Q: A methionine, flanked by a phenylalanine, marks the hydrophobic site on this bacterial STAS domain-containing protein. The target sequence is: MGHFQVDIQFADDVAIFKTSGYINDLGGEKIEKQCEDVLREGYRKVIINLSDSPIINSIGISILIGIVDRINKAEGNVFFTNVTNSNSRVFDFMGLSKYAPIFRTVEDAVRHVSGQA

The starting minibinder, 78 residues long, is: NEEENEEEEKEEIKEELKEIKEQMKKEGKKRKKLKEMLAKNDGLSEEERRQLEREVKHLTRFLRVAWKAYKELEEELQ

The two are predicted to dock like this:
Amino acid sequence: MGHFQVDIQFADDVAIFKTSGYINDLGGEKIEKQCEDVLREGYRKVIINLSDSPIINSIGISILIGIVDRINKAEGNVFFTNVTNSNSRVFDFMGLSKYAPIFRTVEDAVRHVSGQA
Amino acid sequence: NEEENEEEEKEEIKEELKEIKEQMKKEGKKRKKLKEMLAKNDGLSEEERRQLEREVKHLTRFLRVAWKAYKELEEELQ
């Protein structure tokens, strides 16, 4: 119940995060740390699967905005997947989806990133 | 007819703006309260102070982005 987790998988040059739990200041910080780690390892393409994180508060949104900005400034890309309709509307309103496109599934996002033709 | 559809869309946007504005006011009150706690500095440890500063930072970013988006959506109604 209070445990936030970030599971990491890799597909070629893409880091795939699956978060589980409430994305608030604490959960957001854990995502942020993982993003810094993969950037340090040379990854520049990050997929964030939100299937087990349906709830995101205002501070969590702020942290996600910062993560996208950070990775874009490193000339990378962020993609979100499995976003609830409610969160998708918030992402659209806040302008986040312009800089970090939303895909329905991780497989769709991976296909997009890998088949950039 | 298109005139009725456009009016329904504008009314839906107005309701969305109202809900968003209420959310932003709530977050704004929270931010103000945290800033007042920081200004008092009554019994805050260094760790507690840093935590509140982080929360204020994130609420500030949230509100800045949200108000900009609000103004843009409000202009669509003009």
């Amino acid at each position: 119940m209070g445990h936030f987790q970030v599971d990491i998988q890799f597909a070629d040059d893409v880091a795939i995060f699956k978060t589980s739990g409430y994305i608030n200041d604490l959960g957001g910080e854990k995502i942020e740390k993982q993003c810094e780690d993969v950037l340090r390892e040379g990854y520049r393409k990050v997929i964030i699967n939100l299937s087990d994180s349906p709830i995101i508060n205002s501070i969590g949104i702020s942290i996600l905005i910062g993560i996208v900005d950070r990775i874009n400034k490193a000339e990378g890309n962020v993609f979100f997947t499995n976003v609830t309709n409610s969160n998708s509307r918030v992402f659209d309103f806040m302008g986040l989806s312009k800089y970090a496109p939303i895909f329905r599934t991780v497989e769709d996002a991976v296909r997009h990133v890998s088949g950039q033709a | 007819n298109e005139e009725e559809n456009e009016e329904e869309e504008k009314e839906e946007i107005k309701e969305e703006l109202k809900e968003i504005k209420e959310q932003m006011k709530k977050e704004g009150k929270k931010r103000k309260k945290l800033k007042e706690m920081l200004a008092k500095n009554d019994g805050l440890s260094e760790e507690e102070r840093r935590q509140l500063e982080r929360e204020v930072k994130h609420l500030t970013r949230f509100l800045r982005v949200a108000w900009k988006a609000y103004k843009e959506l409000e202009e669509e109604l003009q």

How do they meet?

A: The binder's second helix runs from target Asp25 and Glu29, across Ile59 and Ser62, to Met94 and Phe93. Its first helix reaches target Ser58 and Phe93. All structures and outcomes here are computed, so experiments might tell a different story. Mutated residues are always the binder's, and the partners they touch are the target's.

Q: Glu27 hydrogen-bonds to Ser58, Arg54 pairs with Glu29, Leu59 touches Ile59, and Phe62 rests against Ser58, Ile61 and Met94. Do Glu27Asp, Arg54Lys, Leu59Phe and Phe62Trp together affect binding at all?

A: Yes, predicted binding is much weaker, with no reliable placement. The two larger aromatics may crowd the interface.

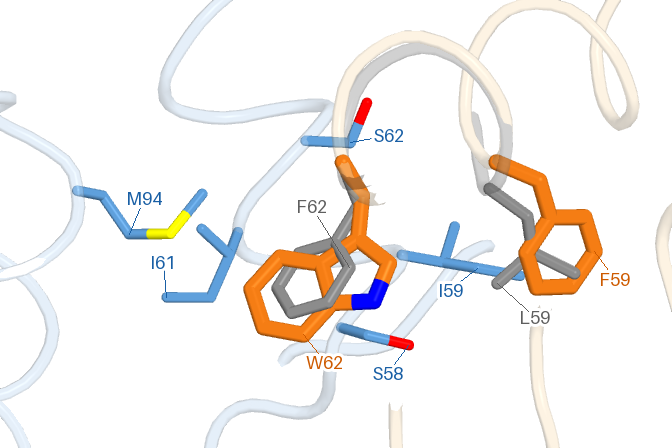
Phe62Trp and Leu59Phe near target Ile59 and Met94, with old side chains gray, new ones orange and target residues blue. Throughout, dashed lines are the polar contacts of just the one model drawn; the discussion ignores those that don't recur across predictions.

Q: Met37 has no lasting contact, His58 meets Ile59, Ser62 and Ile63, and Ala69 touches Phe93. Would a design with Met37Ala, His58Arg, Phe62Leu and Ala69Gln outcompete the parent sequence, the best so far?

A: No, it is predicted to lose badly. The binder shifts: Arg58 has no steady partner, Leu62 meets Ser58 and Ile59, and Gln69 reaches Val90 and the Ile56 and Ser58 backbone. Losing both central rings may unseat the helix.

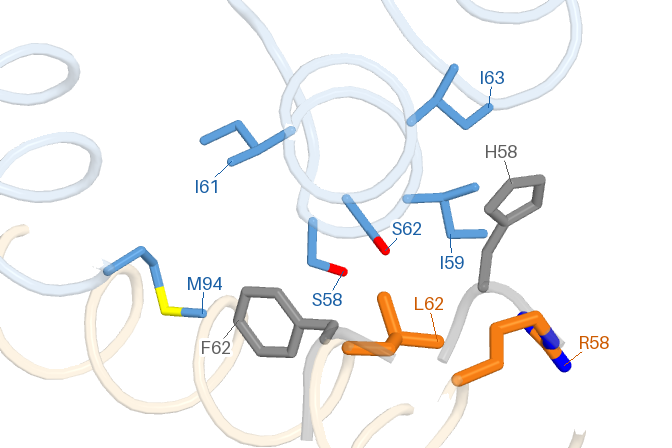
Phe62Leu and His58Arg near target Ser58, Ile59 and Ser62.

Q: Ile20 contacts Phe93, Leu73 grazes it, and Ala66 touches Met94. Would Ile20Met, Leu59Ile, Ala66Thr and Leu73Gln leave binding unaffected?

A: No, modelled binding drops sharply. In a different pose, Met20 and Gln73 meet Ser86, while binder Ile59 and Thr66 only brush the target. The reshaped face probably fits the original site poorly.

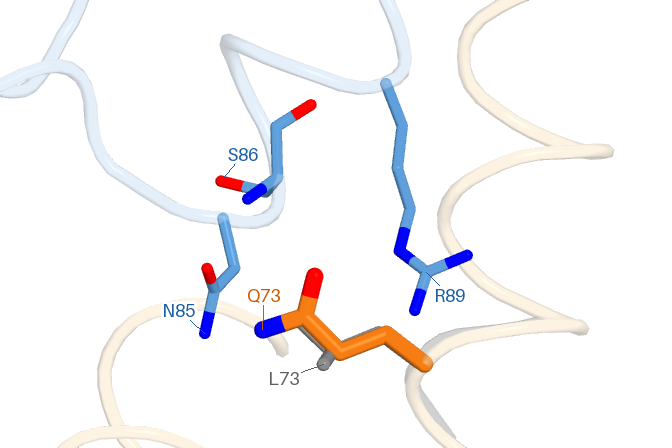
Leu73Gln near target Ser86 and Arg89, with the old binder laid onto the new pose.

Q: I need a binder at least as good as the parent sequence. Does Phe62Leu alone, replacing the ring against Ile61 and Met94, clear that bar?

A: No, it falls far short in the prediction, with no dependable pose. Among these neighbours, leucine may supply too little hydrophobic surface.

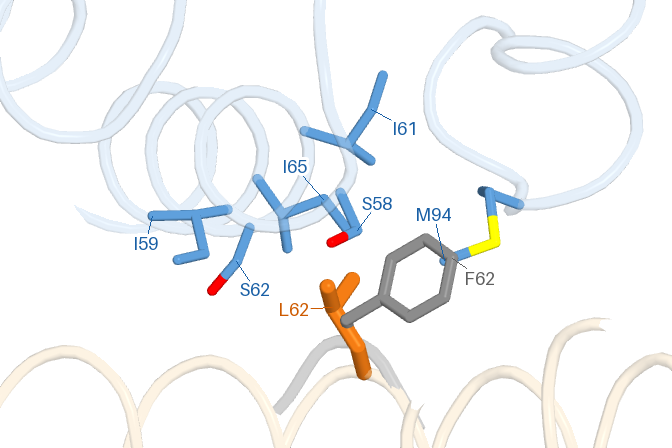
Phe62Leu, overlaid on the parent pose, near target Ile61 and Met94.

Q: Does Phe62Glu, at that same spot, strengthen binding?

A: No, expected binding is far weaker and the placement uncertain. Burying a carboxylate beside Ile61 and Met94 is probably costly.

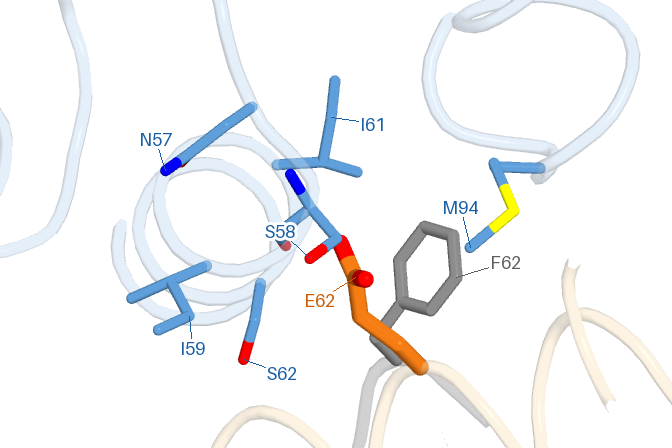
Phe62Glu, overlaid on the parent pose, near target Ile61 and Met94.

Q: Arg61 contacts Ser62 and Ile65, and Val65 touches Ile65 and Met94. Do Glu27Ser, Arg61Ala, Phe62Lys and Val65His do anything to binding?

A: Yes, they greatly weaken it in the model, and no clear pose emerges. Lysine and histidine likely suit the nonpolar patch poorly.

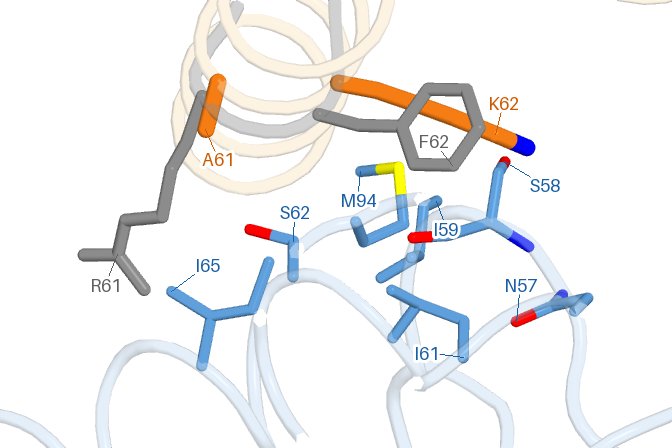
Phe62Lys and Arg61Ala, overlaid on the parent pose, near target Ser62, Ile65 and Met94.

Q: Tyr70 only grazes Phe93. Would Tyr70Lys outcompete the parent sequence?

A: No, it is predicted to lose heavily, without a trustworthy pose. So slight a contact doesn't explain the loss.

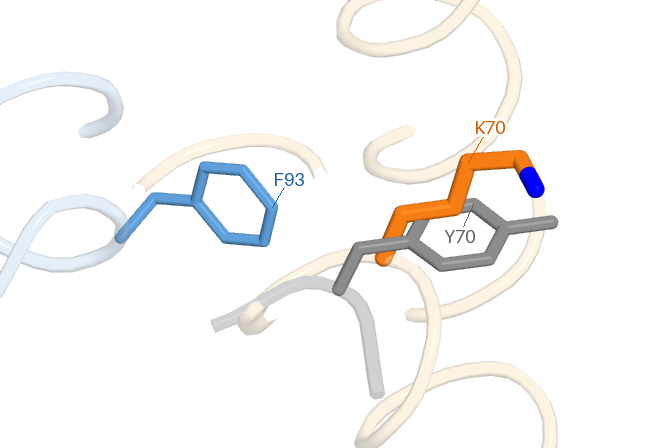
Tyr70Lys near target Phe93.

Q: Arg54Ala replaces Glu29's salt-bridge partner, while Leu59Val, Val65Ile and Leu73Asn alter residues facing Ile59, Met94 and Phe93. Is it true that binding stays the same?

A: No, computed binding falls steeply. The last three keep similar contacts, but Ala54 loses the bridge and binder Arg61 loses its packing against Ser62. The missing charge pair is a plausible cause, though not an isolated one.

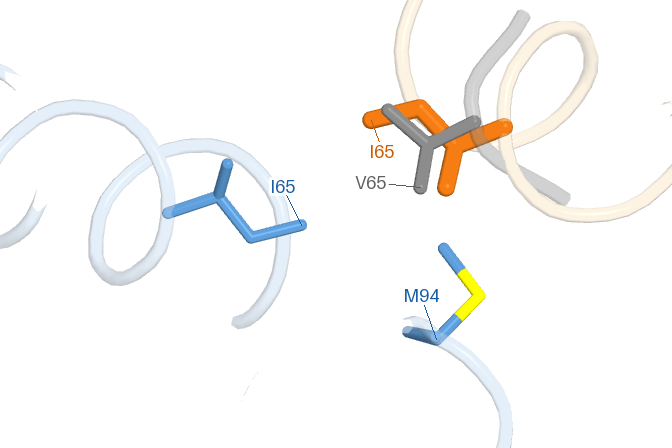
Val65Ile near target Ile65 and Met94.

Q: His58 lies against Ile59 and Ile63 and hydrogen-bonds to Ser62. Is His58Tyr at least as good as the parent sequence?

A: Yes, it is predicted to surpass it, and becomes the new parent sequence. Tyr58 keeps both isoleucine contacts and the backbone bond to Ser62, and trades its side-chain bond for one to Glu29. Binder Gln23 and Arg61 gain hydrogen bonds to Ser58 and Ser62, respectively. The longer side chain seems to span the nonpolar surface and its acidic edge.

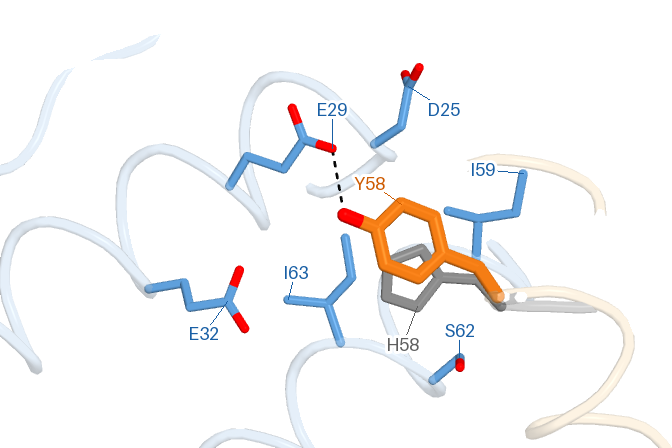
His58Tyr near target Glu29, Ile59, Ser62 and Ile63.

Q: Lys14 and Lys40 lack steady partners, Glu16 brushes Arg89 and Phe93, and Phe62 sits against Met94. Do Lys14Arg, Glu16Lys, Lys40Asn and Phe62Leu strengthen binding?

A: No, predicted binding gets much weaker, and the pose is unresolved. Phe62Leu is a suspect, given its earlier effect alone.

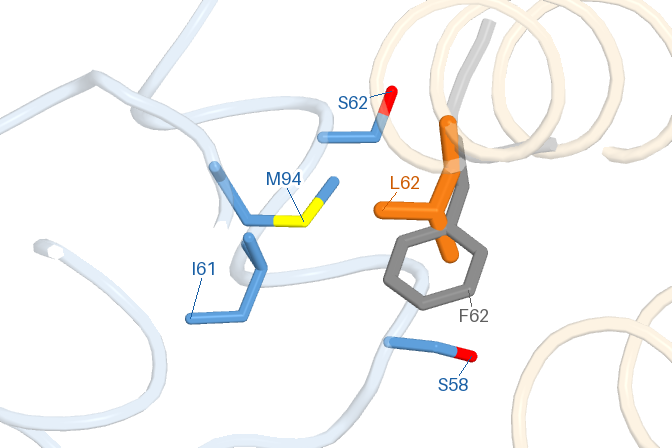
Phe62Leu near target Ser58, Ile61 and Met94.

Q: Gln23 bonds to Ser58, Gln51 now grazes Asp25, and Glu55 touches Ile59, close to Asp25's like charge. Do Lys14Arg, Gln23Leu, Gln51Arg and Glu55Gln change binding at all?

A: Yes, they strengthen modelled binding, and all four carry forward. Arg51 forms a salt bridge with Asp25 and touches Leu26, while Gln55 hydrogen-bonds to Asp25. Leu23 only brushes Ser58, and Arg14 has no steady partner. Replacing repulsion with attraction around Asp25 probably helps, though no mutation is isolated.

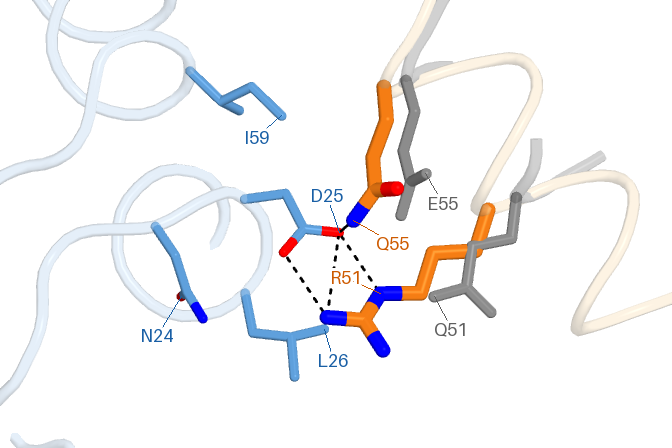
Glu55Gln and Gln51Arg near target Asp25, Leu26 and Ile59.

Q: Tyr58 bonds to Glu29 and Arg61 to Ser62, while Phe62 and Val65 touch Met94. Would a design with Tyr58Phe, Arg61Tyr, Phe62Met and Val65Tyr beat the parent sequence?

A: No, it is expected to lose by a wide margin, with no settled placement. Lost hydrogen bonds and crowding near Met94 could both contribute.

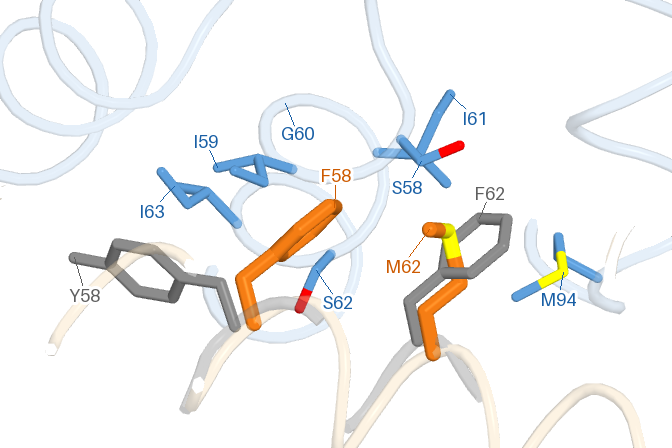
Tyr58Phe and Phe62Met, overlaid on the parent pose, near target Ile59, Ser62 and Met94.

Q: Glu19 pairs with Arg89, Glu27 with Ser58, and Arg51 with Asp25. Would Glu19Ala, Glu27Pro, Arg51Met and Phe62Glu leave binding unaffected?

A: No, computed binding plunges, leaving no credible pose. Two salt-bridge partners disappear, proline may disrupt the first helix, and a charge again faces the hydrophobic patch.

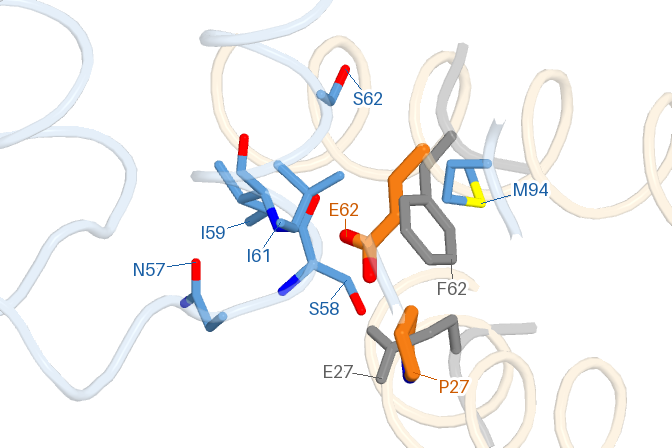
Phe62Glu and Glu27Pro, overlaid on the parent pose, near target Ser58 and Met94.

Q: Glu16 and Ile20 lie against Phe93, Ala69 grazes it, and Phe62 meets Ser58, Ile61 and Met94. Does a design with Glu16Lys, Ile20Leu, Phe62Leu and Ala69Gln at least match the parent sequence?

A: Yes, it surpasses it in the prediction and takes its place. Lys16 forms a salt bridge with Asp92, Leu20 and binder Leu23 both cover Phe93 and Met94, and Gln69 touches Met94. Leu62 keeps the ring's partners and adds Ser62. The extra packing around Met94 may be why leucine is tolerated this time.

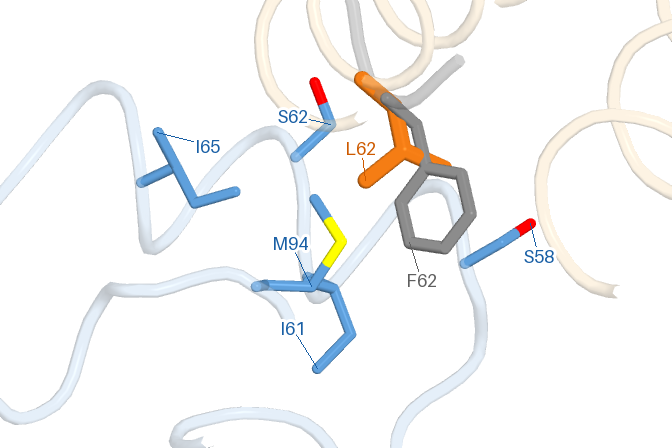
Phe62Leu near target Ser58, Ile61, Ser62 and Met94.

Q: Leu23 covers Phe93 and Met94, Arg54 and Tyr58 engage Glu29, and Arg61 bonds to Ser62. Do Leu23Ile, Arg54Tyr, Tyr58Phe and Arg61Phe strengthen binding?

A: No, predicted binding is far weaker, with no convincing pose. Stripping Glu29 and Ser62 of their polar partners is a likely reason.

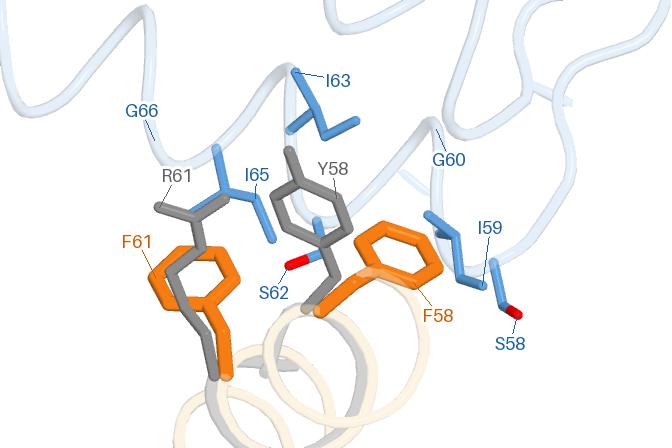
Tyr58Phe and Arg61Phe, overlaid on the parent pose, near target Ser62, Ile63 and Ile65.

Q: Glu19 pairs with Arg89 and Gln55 with Asp25, while Lys30 skims Ser58 and Ile59, and Glu72 skims Lys98. Do Glu19Gln, Lys30Arg, Gln55His and Glu72Ala do anything to binding?

A: Not really. They are predicted to be about neutral, and the parent sequence stays. His55 keeps the Asp25 bond, Arg30 remains marginal, and Ala72 has no steady contact. Gln19 loses Arg89 but still touches Phe93, suggesting that this salt bridge is dispensable here.

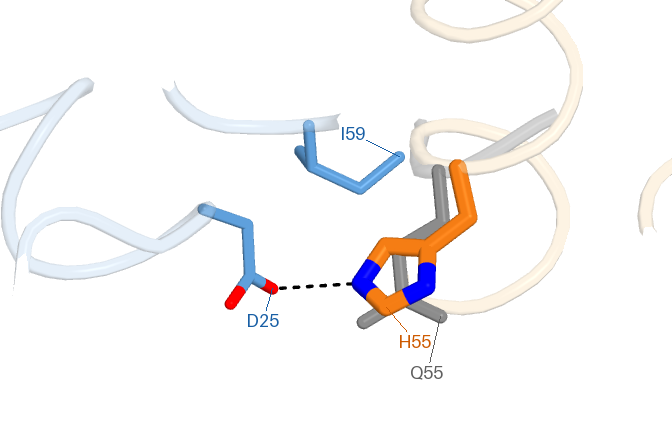
Gln55His near target Asp25 and Ile59.

Q: With Leu23 on Phe93 and Met94, Arg54 on Glu29 and Leu59 on Ile59, would a design with Leu23Ile, Lys30Ser, Arg54Glu and Leu59Tyr outcompete the parent sequence?

A: No, it loses heavily in the model and cannot be placed reliably. Glu54 may repel Glu29, and Tyr59 may be too bulky.

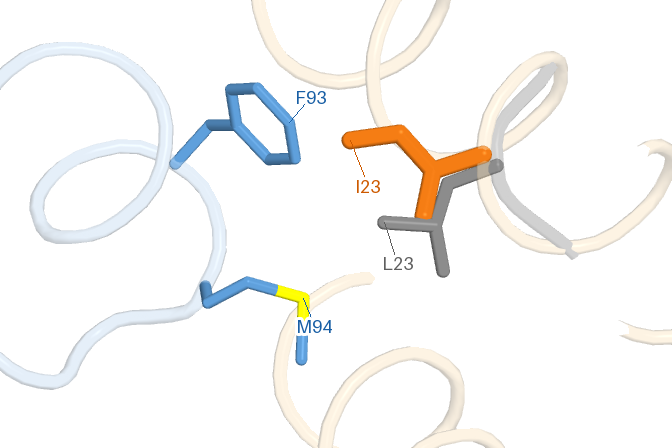
Leu23Ile, overlaid on the parent pose, near target Phe93 and Met94.

Q: Which design comes out best overall?

A: The one carrying Lys14Arg, Glu16Lys, Ile20Leu, Gln23Leu, Gln51Arg, Glu55Gln, His58Tyr, Phe62Leu and Ala69Gln. It has a confidently modelled interface and is predicted to bind far better than the start. Its sequence is: NEEENEEEEKEEIREKLKELKELMKKEGKKRKKLKEMLAKNDGLSEEERRRLERQVKYLTRLLRVAWKQYKELEEELQ

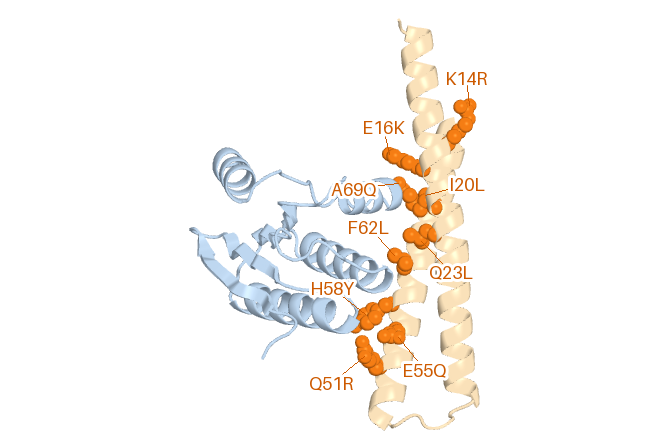
The final complex, with the target pale blue, the binder pale orange and side chains that differ from the start as orange spheres.

Q: What does this target want from a binder?

A: The predictions favor nonpolar cover for target Phe93 and Met94, supplied by binder Leu20, Leu23, Leu62, Val65 and Ala66. Binder position 62 suits phenylalanine, while leucine fares well only alongside other changes around Met94.

At the acidic end, they favor binder Arg51 and Arg54 facing target Asp25 and Glu29, glutamine or histidine at binder position 55, and Tyr58 spanning target Glu29, Ile59 and Ile63. That tyrosine is the only gain traced to a single mutation. Binder Glu27, Arg61 and Lys16 add polar links to target Ser58, Ser62 and Asp92, respectively.

They disfavor a charge at binder position 62 and lysine at 70. Less certainly, since the mutations come in groups, they also disfavor losing Arg54 or Arg61 and adding bulky aromatics at binder positions 59 and 65.